Mutating a helical minibinder against a Herbaspirillum DUF1640 protein

The target was a DUF1640 domain-containing protein from Herbaspirillum sp., possibly a single domain of it. Its site ran along helices bearing hydrophobic side chains interspersed with charged ones.

Target sequence: MDERALVAEMRLVIQEEIEPLKEGLAEVRQMFAVHEARTVSHTEFALRIQETDQRLAELEKQAAADRARARIWAGIIGVMATGAGAVIPEILSYL

The starting binder, 92 residues long, met this site mainly through its second and third helices.

Starting sequence: SDDDDDDDDDDDDDDDDEEFEKQLRKHLKRFERLIREKARRKLGEFLRRALRRVREENEDEEDEEEVDKKIAKLVIVAPKDFNKYIKEVLSN

The predicted pose of the binder on its target:
Amino acid sequence: MDERALVAEMRLVIQEEIEPLKEGLAEVRQMFAVHEARTVSHTEFALRIQETDQRLAELEKQAAADRARARIWAGIIGVMATGAGAVIPEILSYL
Amino acid sequence: SDDDDDDDDDDDDDDDDEEFEKQLRKHLKRFERLIREKARRKLGEFLRRALRRVREENEDEEDEEEVDKKIAKLVIVAPKDFNKYIKEVLSN
């Protein structure tokens, strides 16, 4: 598989992985519009905000766990890419 | 049947609106941060697997310079294309 096809595959896989987060972002943006239009009750809006906070807290906990694992991967990738030299700093910023 | 007094705390003044907007802005920033972090981690995972595959497929290759070119292209081009995509996602 050539490099361009691999990069295109990488992009599609990443799009699928972040789609639920994009949906969450869109939901929060919609909550701004709903709030300005006053189409839901104050109590319902407060409940939706709290529910979103709990969802975010869980996702942030998962991200913290992933961050710890990424330090191990950075070491592995750095060793494999040492021959290229110029790319190591860029890879580390993605970990 | 639940006899709750839900409608006695209907505070629809400007102070409540400001607090809701503040909380929503915090939630926006948290999702943006999560998107960046998750996408970066998945890029790293994908690059690791791709680099391992390139190394394994070219163990017998006598031209190490060509193998190094493949690796360099992946680790330079893929992150740059990825950064452009993430900026597009977050600019909406």

All structures and effects described here were computed, not measured. Each design mutated the best binder so far, called the parent, and was compared with it.

With Phe31→Asn and Glu37→Phe, predicted interaction with the target was disfavoured. Phe31 had lain against target Leu21, Gly24, Leu25, Val28 and Leu56, whereas the small, polar asparagine reached only Leu25 and Leu56. Phe37 traded a salt bridge to target Arg67 for contact with Ala63 and Ala70. Either loss could have been responsible.

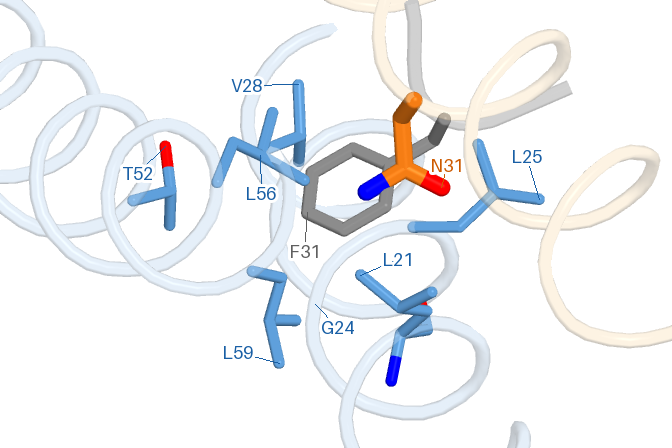
Phe31→Asn, with the old side chain gray, the new one orange and target residues, including Leu21, Leu25, Val28 and Leu56, blue. Dashes in these pictures mark polar contacts in a single prediction; the description keeps to bonds found in a majority of the models.

When Glu32→Tyr and Leu43→Pro were applied, predicted binding weakened sharply, and the model could not place the binder reliably. Glu32 had only grazed target Leu25, while Leu43 had rested on target Met10 and Tyr94. Proline may have disrupted the second helix, though the mutations were not separated.

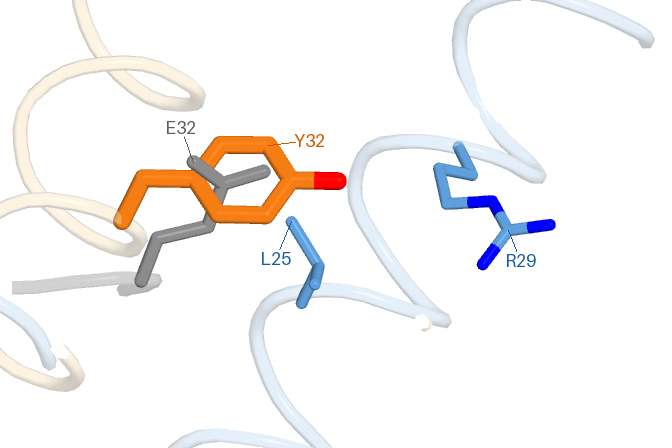
Glu32→Tyr beside target Leu25 and Arg29.

For Asn83→Tyr, the computed verdict was essentially no change. Asn83, on the third helix, had brushed target Tyr94, and the larger ring found no consistent partner. The starting binder remained the parent.

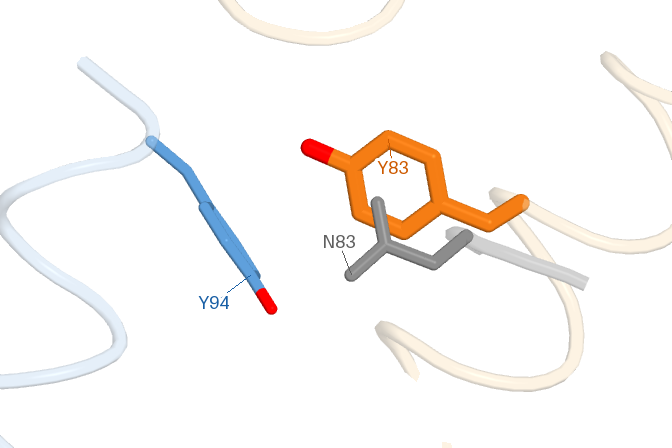
Asn83→Tyr near target Tyr94.

Carrying Phe20→Glu and Phe31→Tyr, the binder was predicted to bind more strongly. Glu20 kept most of the phenylalanine's contacts, including target Phe45 and Ile49, and added hydrogen bonds to target His35 and His42, which suit a carboxylate. Tyr31 retained the old ring's hydrophobic neighbours and also reached target Leu59. Neither could be credited alone, and both were carried forward.

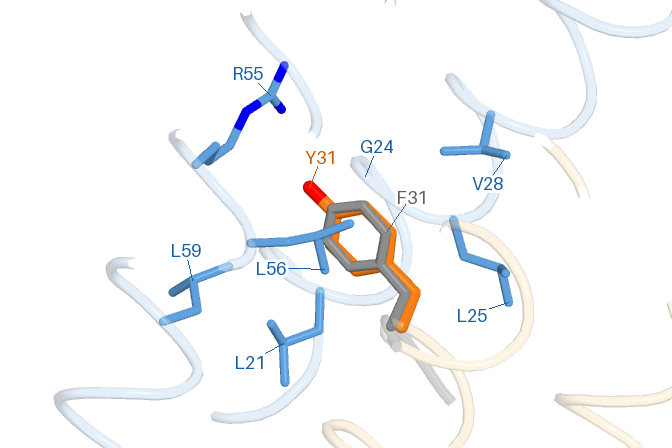
Phe31→Tyr among target Leu21, Leu25, Val28, Arg55, Leu56 and Leu59.

Relative to this new parent, Tyr31→Thr with Leu43→Arg made the modelled interaction weaker. Of the ring's target partners, threonine kept only Leu25. Arg43 brought a charge near hydrophobic target Met10 and merely skimmed it, where leucine had made firm contact. Both mutations thinned the packing, so either may have contributed.

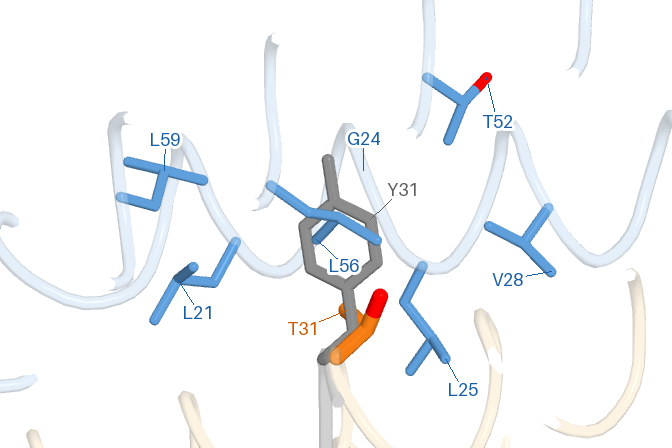
Tyr31→Thr with target Leu21, Leu25, Val28 and Leu56.

Arg41→Lys seemed to leave predicted affinity about where it was, and was not retained. Both side chains lay against target Asp66. Lysine avoided arginine's close approach to the like-charged target Arg67, without evident benefit.

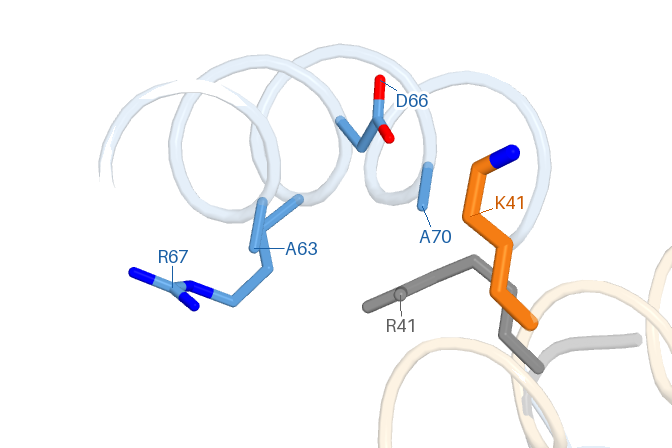
Arg41→Lys near target Asp66 and Arg67.

Under His27→Met, the computed interaction was largely unaffected, so histidine stayed. Methionine covered the same target Val28, Thr52, Asp53 and Leu56, and exchanged a hydrogen bond to the backbone of target Ile49 for packing against that residue. Filling the space may have mattered more than polarity.

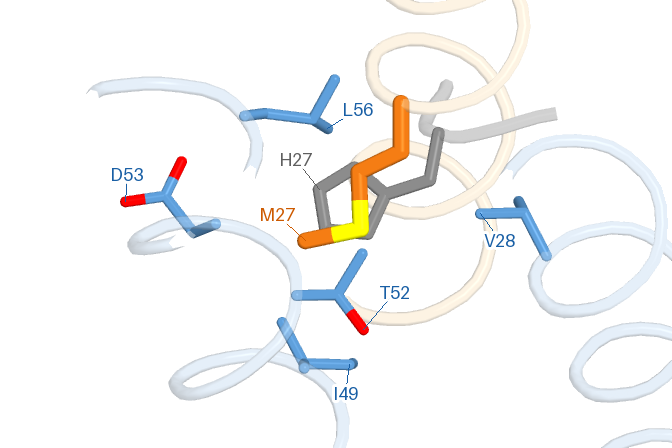
His27→Met among target Val28, Ile49, Thr52, Asp53 and Leu56.

When Leu24→Lys was applied, predicted contact with the target weakened. Leucine had nestled against target Met31, Phe32 and Phe45. Lysine kept only Phe32 and formed a salt bridge with target Glu36, which apparently did not repay the lost hydrophobic burial.

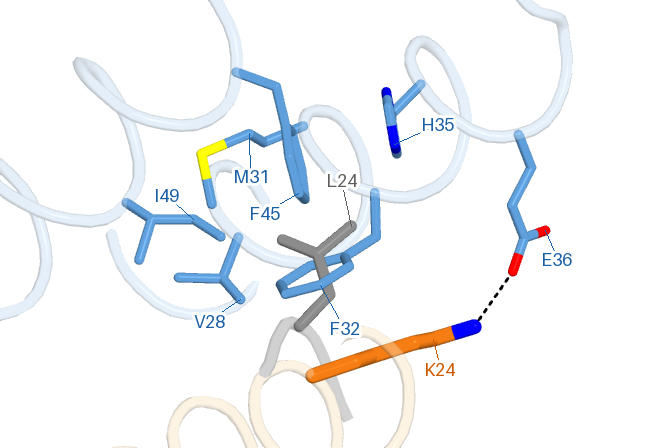
Leu24→Lys with target Met31, Phe32, Glu36 and Phe45.

For Ile86→Tyr, the computed verdict was impairment. Ile86 had only a slight contact with target Ile18, and tyrosine had no lasting one. So small a loss hardly explained the result; the ring may have disturbed the binder's own packing.

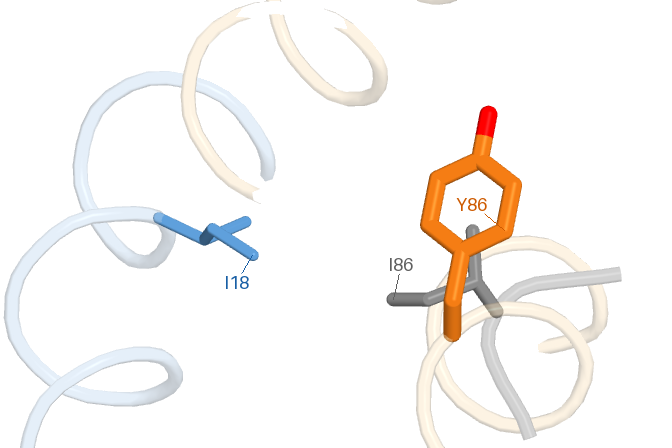
Ile86→Tyr near target Ile18.

With Ile35→Asn, the binder was predicted to bind far less strongly, and no dependable arrangement of the complex emerged. Isoleucine had sat against target Leu21 and Leu25. A polar amide that also favours helices poorly was probably a bad match for these leucines.

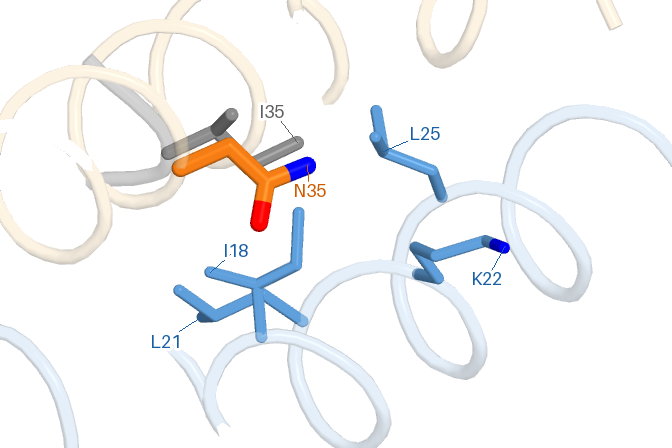
Ile35→Asn beside target Ile18, Leu21, Lys22 and Leu25.

Compared with the parent, Val89→Pro made the modelled interaction weaker. Valine had leaned on target Lys22, while proline lost that contact and only glanced off target Arg29. Lacking a backbone amide hydrogen, it may also have distorted the end of the third helix.

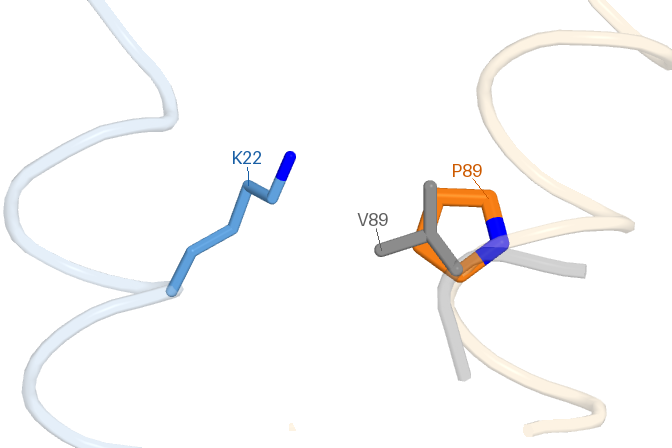
Val89→Pro near target Lys22.

Arg40→Gly appeared to leave predicted affinity higher, and this design became the parent. Arg40 had held no consistent contact in the previous parent, and glycine just approached target Ile77, which explained little. Elsewhere, binder Leu28, Leu47 and Ala50 gained contacts with target Phe32, Met80 and Leu6, respectively, so removing the long side chain may have let the helices settle differently.

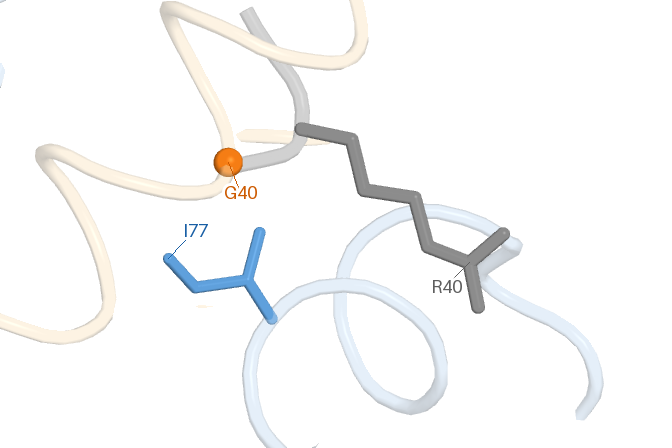
Arg40→Gly near target Ile77.

Under Glu21→Pro, predicted interaction was about the same, and the parent stood. Both residues made only marginal contact with target Phe32 and His35. Proline was perhaps tolerated because it lay early in the second helix, where it disrupts less.

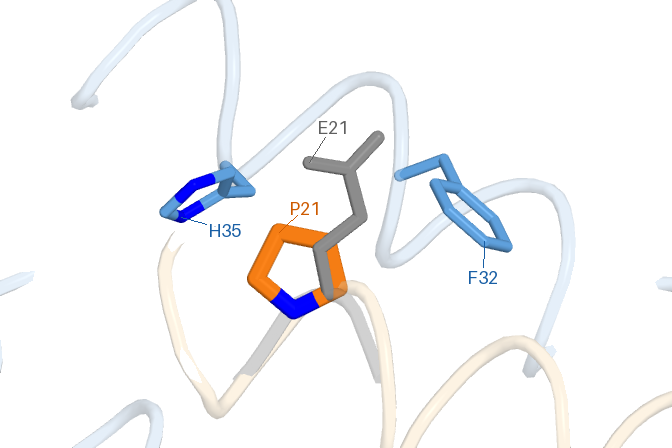
Glu21→Pro near target Phe32 and His35.

When Glu20→Asp and Leu43→Val were applied, modelled binding weakened greatly. The shorter aspartate kept the hydrogen bond to target His42 but lost the one to His35. Valine still touched target Met10 but no longer reached Met80. Reduced reach was a plausible cause at either position.

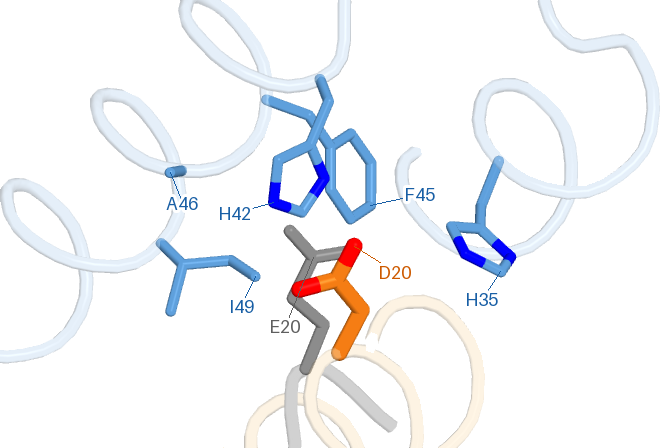
Glu20→Asp with target His35, His42, Phe45 and Ile49.

For Leu34→Glu, the computed verdict was severe impairment. Leucine had fitted against target Leu21, Leu59 and Glu60. Glutamate lost Leu59 and placed its negative charge close to Glu60, probably adding repulsion to the cost of burying a carboxylate.

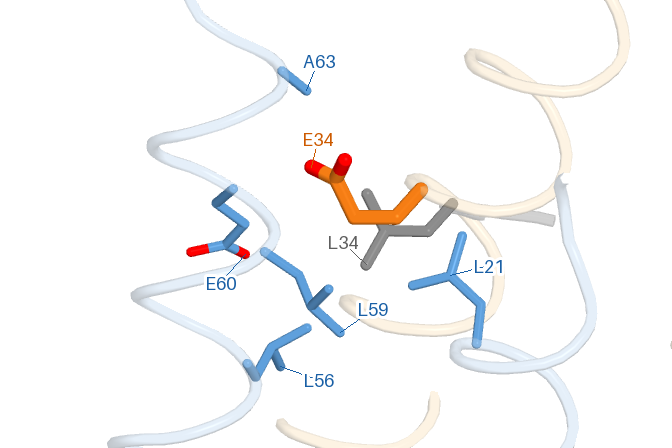
Leu34→Glu among target Leu21, Leu59 and Glu60.

Given Leu43→Phe, the binder was predicted to bind more strongly, and the mutation was kept. The ring held on to target Met10 and exchanged Met80 for Ile14, while binder Phe82 also gained contact with Met10. A larger hydrophobic group seemed to fill this patch better, consistent with the poorer designs containing proline, arginine or valine here, although each of those carried a second mutation.

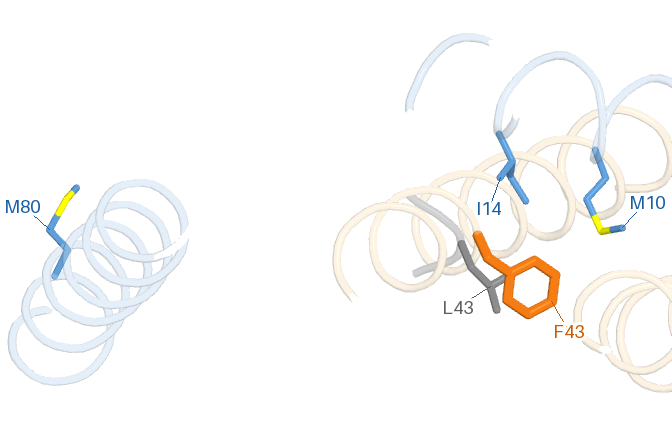
Leu43→Phe with target Met10, Ile14 and Met80.

That design was the best overall, combining Phe20→Glu, Phe31→Tyr, Arg40→Gly and Leu43→Phe. Its predicted binding was far better than the starting binder's, with a confidently modelled interface in which Tyr31 also hydrogen-bonded to target Arg55.

Final sequence: SDDDDDDDDDDDDDDDDEEEEKQLRKHLKRYERLIREKAGRKFGEFLRRALRRVREENEDEEDEEEVDKKIAKLVIVAPKDFNKYIKEVLSN

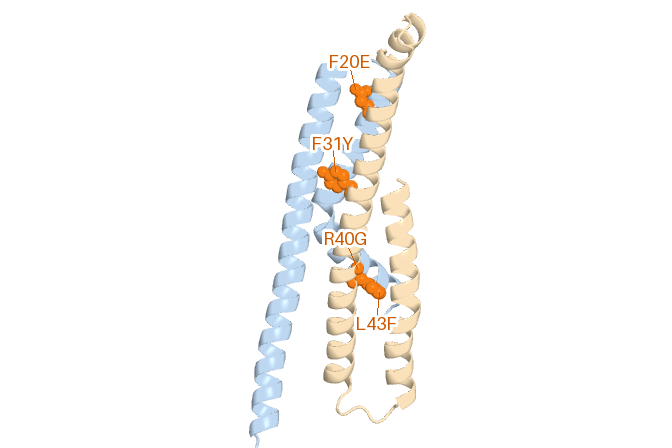
The whole final complex, with the target pale blue, the binder pale orange and side chains differing from the start as orange spheres.

The predictions favoured a hydrophobic stripe along the binder's second helix: Leu24 against target Met31, Phe32 and Phe45, Leu34 against target Leu21 and Leu59, Ile35 against target Leu21 and Leu25, and Phe43 against target Met10 and Ile14. They also favoured glycine over arginine at binder position 40. With less certainty, since the evidence came from paired mutations, they favoured an aromatic ring at position 31 and a glutamate at position 20, long enough to reach both target His35 and His42. Binder positions 21, 27, 41 and 83 tolerated the substitutions tried.

The changes to avoid, by the same predictions, were polar or charged side chains within the hydrophobic stripe, especially an acid beside target Glu60, along with tyrosine at binder position 86, proline at 89 and probably proline in the middle of the second helix.